The binder covered a mostly helical surface of a bacterial ferritin-like domain-containing protein, where exposed leucines, isoleucines and a tryptophan lay among polar side chains. It was an 87-residue minibinder that met this surface with two helices and an N-terminal loop. All structures and binding effects described here were computed, and would need experiments to confirm them.

Target sequence: MNAQKERELLVMGLEKLLRKQNKIVDDYRALAEILEGIPVGLLLDWVVIEQEAHHTLLINIIHALKQTAQKGSEHGADGVETERETVLCWVKRLRTKEQAVVAACHSLKSQACWENGEVADAFMDALVMDSEKHQRLLLAVEKAIEHIMMSRPQ

Starting binder, the first incumbent: MNFDFRRAAAQQLYYMKRASGVLAQAYEEIKEEYKEVKKEYKEKKKKGEDSEKEEEMVEALEKLLKLIKKLMKESKDQIKALEALLA

In silico complex, binder last:
């Protein structure tokens, strides 16, 4: 096993994870805009801030691994597909995407040949913990939205 | 790899404090909504009116507020831990 090849595979996996995170952030922002003016929407703003923190940390780690990292590709998130009537569908889909992030983190953790293995473990564990918090929040928000959205004035 | 741990930790602390503030704001605003719905539920129940919808909303908001309060405590603990690391 070539150590340089293992590093290259790790960077590719982290970049793929970064793209998944970017899409998730865009989805949260879109949902927060739909829920603007509703107190529950502030919880999505909270999630966005946590995702921005993850994004910054991932970029720092990728930078350090590449040593010659350039300004990252400004690969903007694809346009968000928003169905106004199906806020509950968005919430459920976001929970599924968070579960995919957990799976990606476990995969990266198991195959990583980190120079600082303790740091990699702590980072992946932190991402998993935050994703699990978001999943619990999304479940609670789903129940609240079922009642709030059905009772809102036209 | 030349990872700047102190700079990264300081960046994370910045985001954590912002998030803690937004979460606290969310808690207070949802709590006010909960109070209004609970008041409506009690008034309808006292009058013998159908209050099933309000009861379900009260229960959902109670569960949500309990979760948010737990998340607020976890956020404050994480901030304290990170501040200790940077000290």
């Amino acid at each position: 096993m070539n150590a340089q090849k293992e590093r290259e595979l790790l960077v590719m996996g982290l970049e793929k994870l970064l793209r998944k995170q970017n899409k998730i952030v865009d989805d949260y922002r879109a949902l927060a805009e739909i829920l603007e003016g509703i107190p529950v929407g502030l919880l999505l703003d909270w999630v966005v801030i946590e995702q921005e923190a993850h994004h910054t940390l991932l970029i720092n780690i990728i930078h350090a691994l590449k040593q010659t990292a350039q300004k990252g590709s400004e690969h903007g998130a694809d346009g968000v597909e928003t169905e106004r009537e199906t806020v509950l569908c968005w919430v459920k889909r976001l929970r599924t995407k968070e579960q995919a992030v957990v799976a990606a983190c476990h995969s990266l953790k198991s195959q990583a040949c980190w120079e600082n293995g303790e740091v990699a473990d702590a980072f992946m564990d932190a991402l998993v913990m935050d994703s699990e918090k978001h999943q619990r929040l999304l479940l609670a928000v789903e129940k609240a939205i079922e009642h709030i959205m059905m009772s809102r004035p036209q | 790899m030349n990872f700047d741990f102190r700079r990264a930790a300081a960046q994370q602390l910045y985001y954590m404090k912002r998030a803690s503030g937004v979460l606290a704001q969310a808690y207070e605003e949802i709590k006010e909504e909960y109070k209004e719905v609970k008041k409506e539920y009690k008034e309808k129940k006292k009058k013998g009116e159908d209050s099933e919808k309000e009861e379900e909303m009260v229960e959902a908001l109670e569960k949500l507020l309990k979760l948010i309060k737990k998340l607020m405590k976890e956020s404050k603990d994480q901030i304290k831990a990170l501040e200790a690391l940077l000290a």

The first design was Phe3Tyr + Leu23Tyr + Gln25Trp. The binder's Phe3 had rested on target Asn60, Ile61 and Ala64, Leu23 on Trp46, and Gln25 on Leu42. So edited, the binder was predicted to bind far less strongly. No reliable complex emerged, although crowding by three larger side chains was a plausible cause.

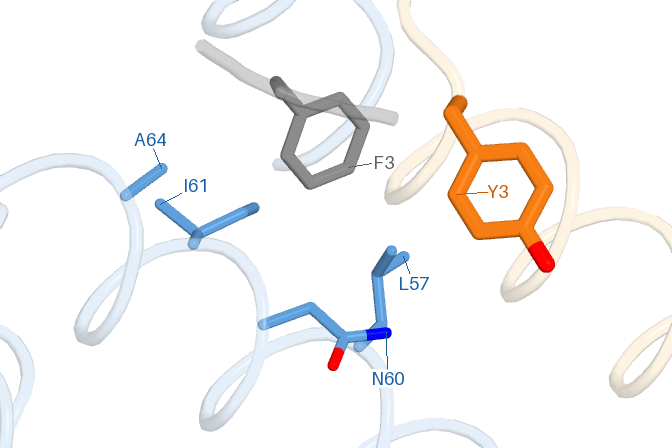
Phe3Tyr beside target Asn60, Ile61 and Ala64, with the old side chain gray, the new one orange and target residues blue. The close-ups each come from a single predicted structure, whose polar contacts are dashed; the description keeps to bonds found in a majority of the models.

In Ala19Leu + Ala60Phe + Leu71Glu, Ala19 had touched target Ile49, Ala60 had grazed Lys143, Ala144 and His147, and Leu71 had met Trp46 and Lys133. Modelled binding was much weaker than the incumbent's. The pose was uncertain, but the alanine sites may have lacked room for such bulk.

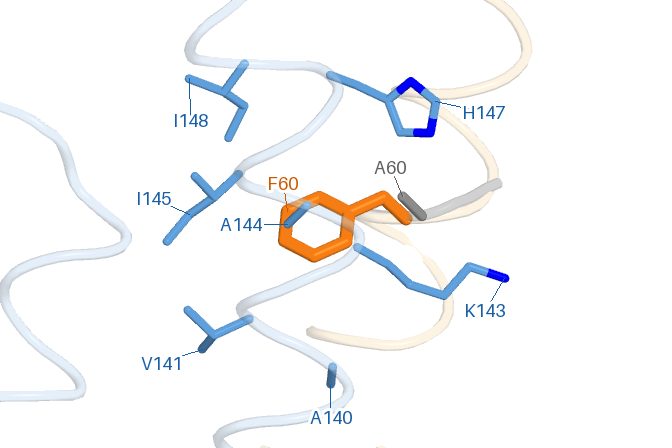
Ala60Phe with target Lys143, Ala144 and His147.

Tyr15Ser + Glu33Ala + Ile68Met replaced a tyrosine that lay across target Ile49, Glu52 and Ala53 and hydrogen-bonded to Thr56. Glu33 had brushed target Pro39 and Arg152, and Ile68 had contacted Leu43. The prediction placed this design far below the incumbent. It found no dependable position, perhaps because serine could not cover the patch beneath the ring.

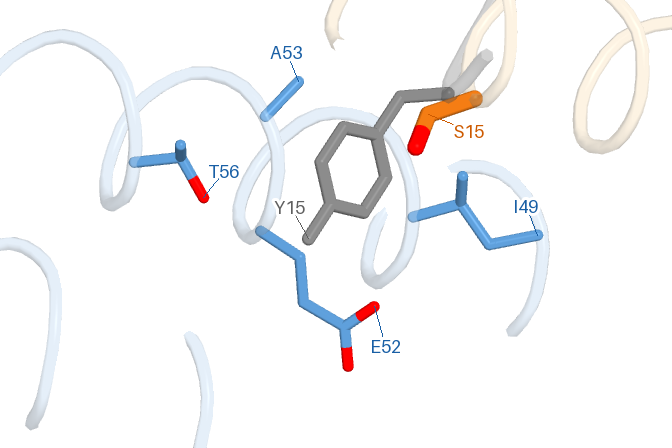
Tyr15Ser with target Ile49, Glu52, Ala53 and Thr56.

Tyr15Glu + Glu33Met + Ala60Gly changed the same tyrosine and the light contacts near target Pro39 and Ala144. With these substitutions, the binder was expected to bind much less tightly. Its contacts could not be assigned, though glutamate near target Glu52 could be repelled, and glycine tends to destabilize helices.

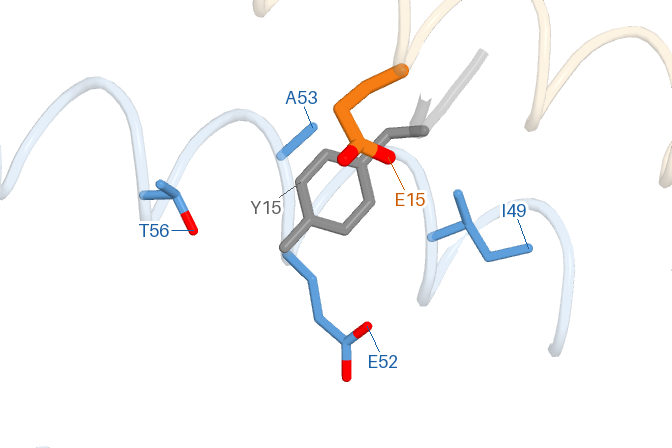
Tyr15Glu with target Ile49, Glu52 and Thr56.

Met1Leu + Tyr15Asn + Ala60Lys again altered the contacts at target Thr56 and Ala144, along with Met1, which had touched target Ala64, Leu65 and Asn116 and made a backbone hydrogen bond to Glu115. Computed binding was far weaker than the incumbent's, with no trustworthy pose. Loss of the ring, or a lysine near target Lys143, may have contributed.

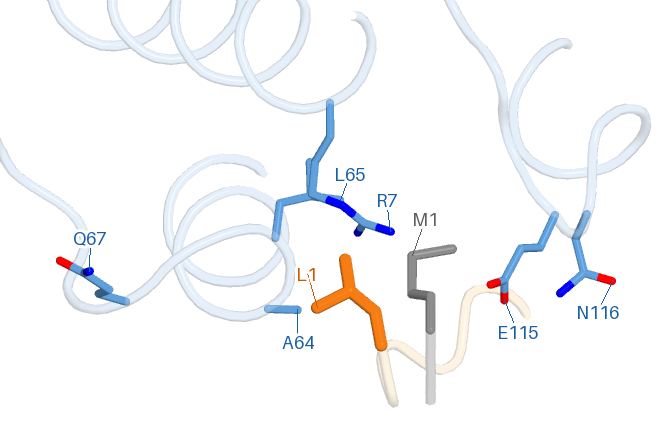
Met1Leu with target Ala64, Leu65, Glu115 and Asn116.

Phe3Ser + Glu33Trp + Lys63Asp changed the loop residue on target Ile61, the glutamate near Pro39, and a lysine without a steady partner. The calculation put it far below the incumbent. Trp33 gained packing against target Pro39, Val40 and Ile148, and other contacts appeared elsewhere, but Ser3 disengaged, Met1 left target Ala64 and Leu65, and Ile30 left Val40. The losses apparently outweighed the gains.

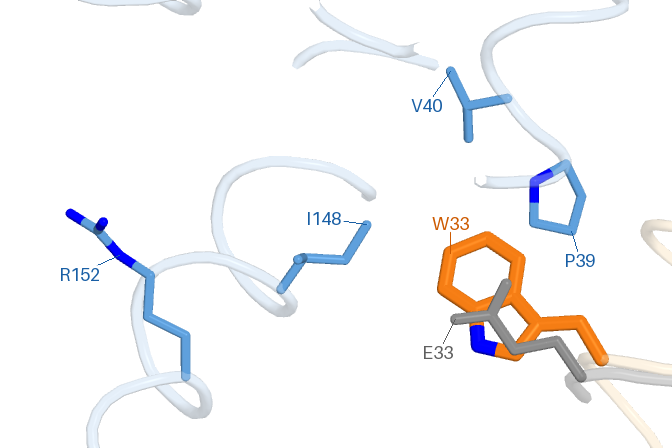
Glu33Trp with target Pro39, Val40, Ile148 and Arg152.

In Glu33Phe + Glu56Ala + Leu67Met, the original residues had respectively skimmed target Pro39 and Arg152, leaned on His147, and touched Leu137. The edited binder was predicted to hold the target far less strongly. No credible pose was available to explain why.

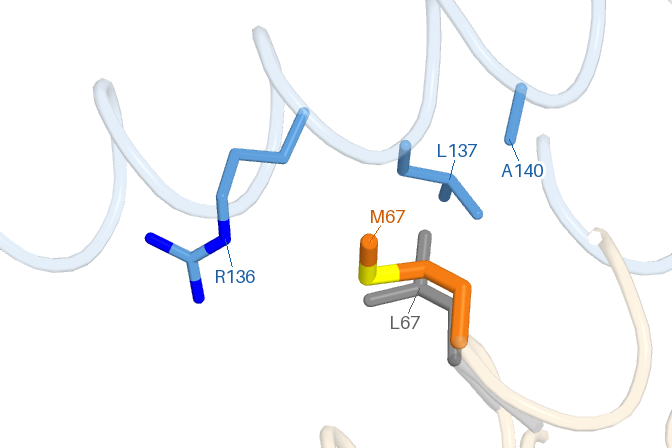
Leu67Met with target Arg136, Leu137 and Ala140.

Leu23Tyr + Glu29Pro + Leu71Arg replaced both leucines on target Trp46 and a glutamate lying against Pro39 and Leu42. Its expected binding was much weaker than the incumbent's, and its placement unresolved. Proline probably strained the first helix, while arginine may have been repelled by target Lys133.

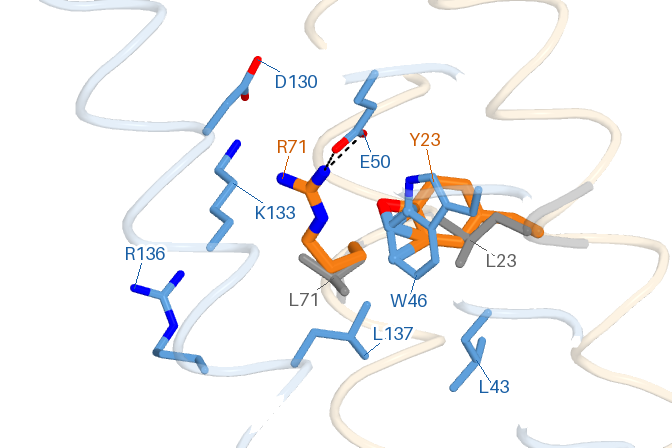
Leu71Arg and Leu23Tyr with target Trp46, Asp130 and Lys133.

Tyr15Ile + Leu23Trp + Met57Trp altered the residues on target Thr56 and Trp46, plus a methionine contacting His147, Ile148 and Ser151. Modelling ranked it far below the incumbent. The complex was poorly defined, possibly because two tryptophans were too bulky for sites shaped around aliphatic side chains.

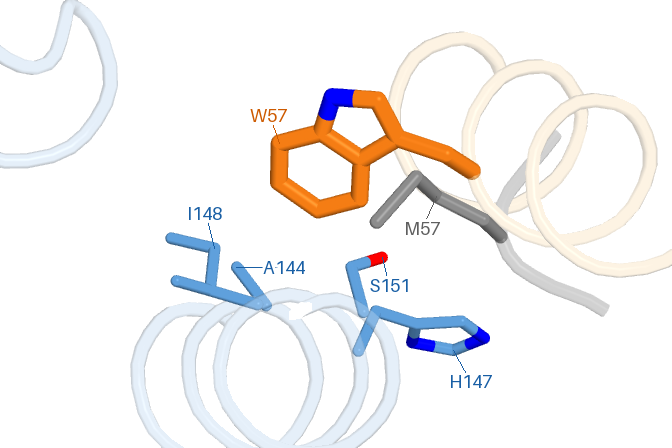
Met57Trp with target His147, Ile148 and Ser151.

In Met1Ser + Phe5Leu + Leu67Met, Met1 had lain by target Ala64 and Leu65, Phe5 on Val119, and Leu67 on Leu137. These substitutions were predicted to weaken binding greatly. Ser1 and Leu5 kept no steady contact, Phe3 lost target Ala64, and Met67 shifted to target Arg136. The N-terminal region appeared to loosen, but no single substitution could be blamed.

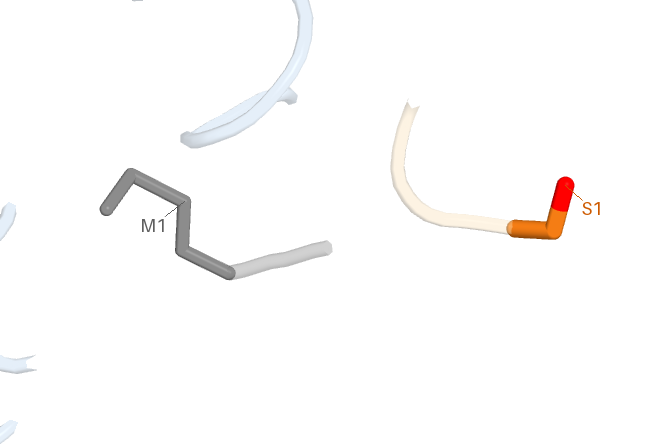
Met1Ser, with no target residue near enough to be drawn.

Gln12Glu + Leu64Arg + Leu67Ile changed a glutamine that hydrogen-bonded to the backbone of target Ala53 and touched Leu57. Leu64 had sat against target Leu43 and Ala140, and Leu67 against Leu137. Computed binding was far weaker than the incumbent's, without a settled pose. Glutamate's inability to donate that hydrogen bond and arginine's charge in a nonpolar site were both plausible causes.

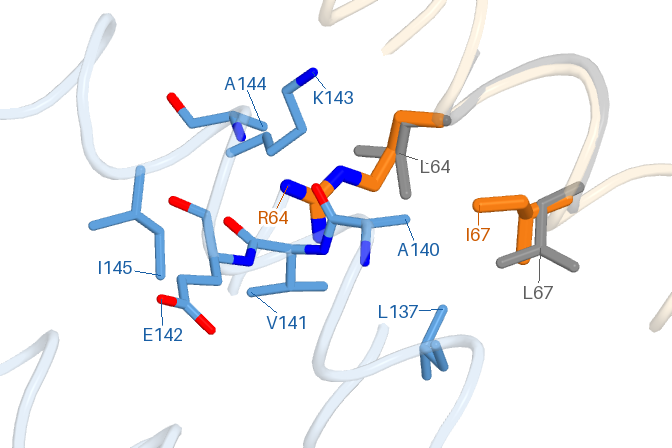
Leu64Arg and Leu67Ile with target Leu137, Ala140 and Ala144.

In Glu29Gln + Ile30Asn + Ala60Val, Glu29 had contacted target Pro39 and Leu42, Ile30 had covered Pro39, Val40 and Leu43, and Ala60 had only just reached Lys143, Ala144 and His147. The prediction placed this design above the incumbent, which it replaced. Gln29 retained both partners, Asn30 touched target Pro39 and hydrogen-bonded to its backbone, and Val60 packed against the residues alanine had grazed. The new bond and the better-filled gap probably helped, though their effects were not separated.

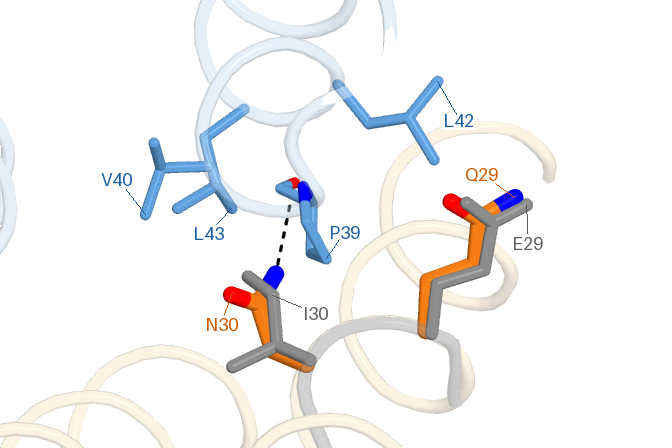
Ile30Asn and Glu29Gln with target Pro39, Val40, Leu42 and Leu43.

Glu33Gln + Val37Leu + Met57Gln was built on that design, in which Glu33 rested on target Pro39, Val37 had no lasting contact, and Met57 met target His147 and Ile148. So edited, the binder was predicted to bind more strongly, and it became the incumbent. Gln33 stayed on Pro39, Leu37 and the unchanged Leu61 reached target Ile148, and Gln57 kept that partner while hydrogen-bonding to the His147 backbone. An amide bonded to backbone, together with slightly more nonpolar bulk, again offered a likely explanation.

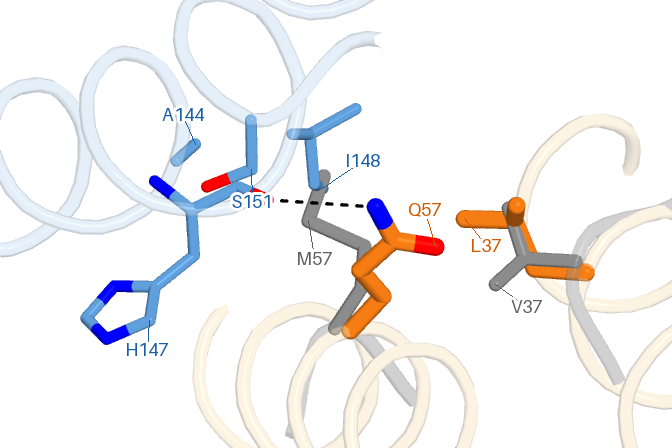
Met57Gln and Val37Leu with target His147 and Ile148.

Phe3Tyr + Leu64Ala + Leu71Val changed the ring on target Asn60, Ile61 and Ala64, the leucine on Leu43, and the leucine on Trp46 and Lys133. Its modelled binding was much weaker than the new incumbent's. No reliable arrangement was found; the shorter side chains may have left gaps, and the added hydroxyl could also have interfered.

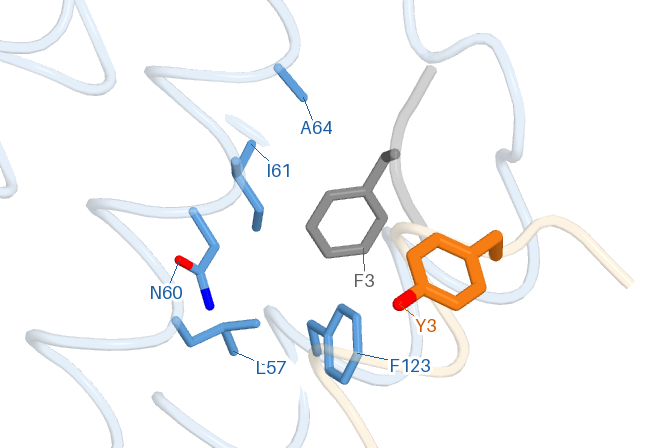
Phe3Tyr with target Leu57, Asn60, Ile61 and Ala64.

In Met1Ser + Tyr15Phe + Ala19Gly, Met1 had touched target Ala64 and Leu65, Tyr15 had covered Glu52 and Ala53 while bonding to Thr56, and Ala19 had met Ile49. The calculation put it about level with the incumbent, which was retained. Ser1 disengaged and Gly19 only skimmed target Trp46 and Ile49, but Phe15 lay across Ile49, Glu52, Ala53 and Thr56. This suggested that the ring mattered more than its hydroxyl, and that the Met1 contacts were dispensable here.

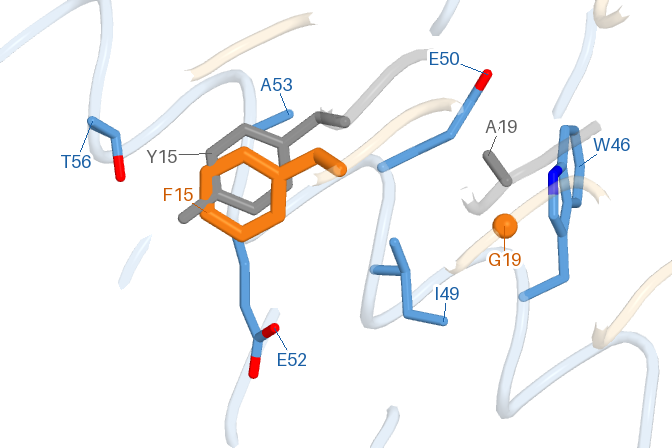
Tyr15Phe and Ala19Gly with target Trp46, Ile49, Ala53 and Thr56.

The best design overall carried Glu29Gln + Ile30Asn + Glu33Gln + Val37Leu + Met57Gln + Ala60Val. It had a confidently modelled interface and was predicted to bind more strongly than the starting binder.

Final sequence: MNFDFRRAAAQQLYYMKRASGVLAQAYEQNKEQYKELKKEYKEKKKKGEDSEKEEEQVEVLEKLLKLIKKLMKESKDQIKALEALLA

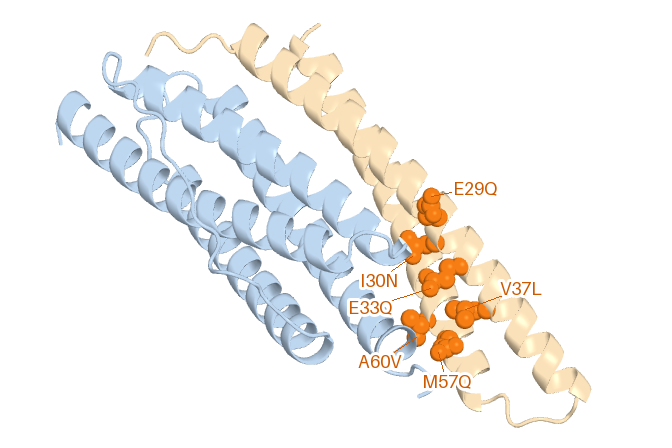
The final complex, with the target pale blue, the binder pale orange and side chains that differ from the start as orange spheres.

Because substitutions always came in threes, the preferences at individual positions remained inferences. The predictions favored a largely nonpolar center, with binder Val22, Leu23 and Leu71 around target Trp46, and binder Ala26, Leu64 and Ile68 on target Leu43. They also favored keeping the binder's Phe3, Phe5, Gln12 and an aromatic ring at position 15. Gains came near target Pro39 and His147, from neutral amides at binder positions 29, 30, 33 and 57, of which Asn30 and Gln57 bonded to target backbone, and from modest enlargement to Leu37 and Val60. The predictions disfavored designs that removed the ring at binder position 15, put large aromatics at 23, charged or shortened 64 and 71, or introduced proline into the first helix.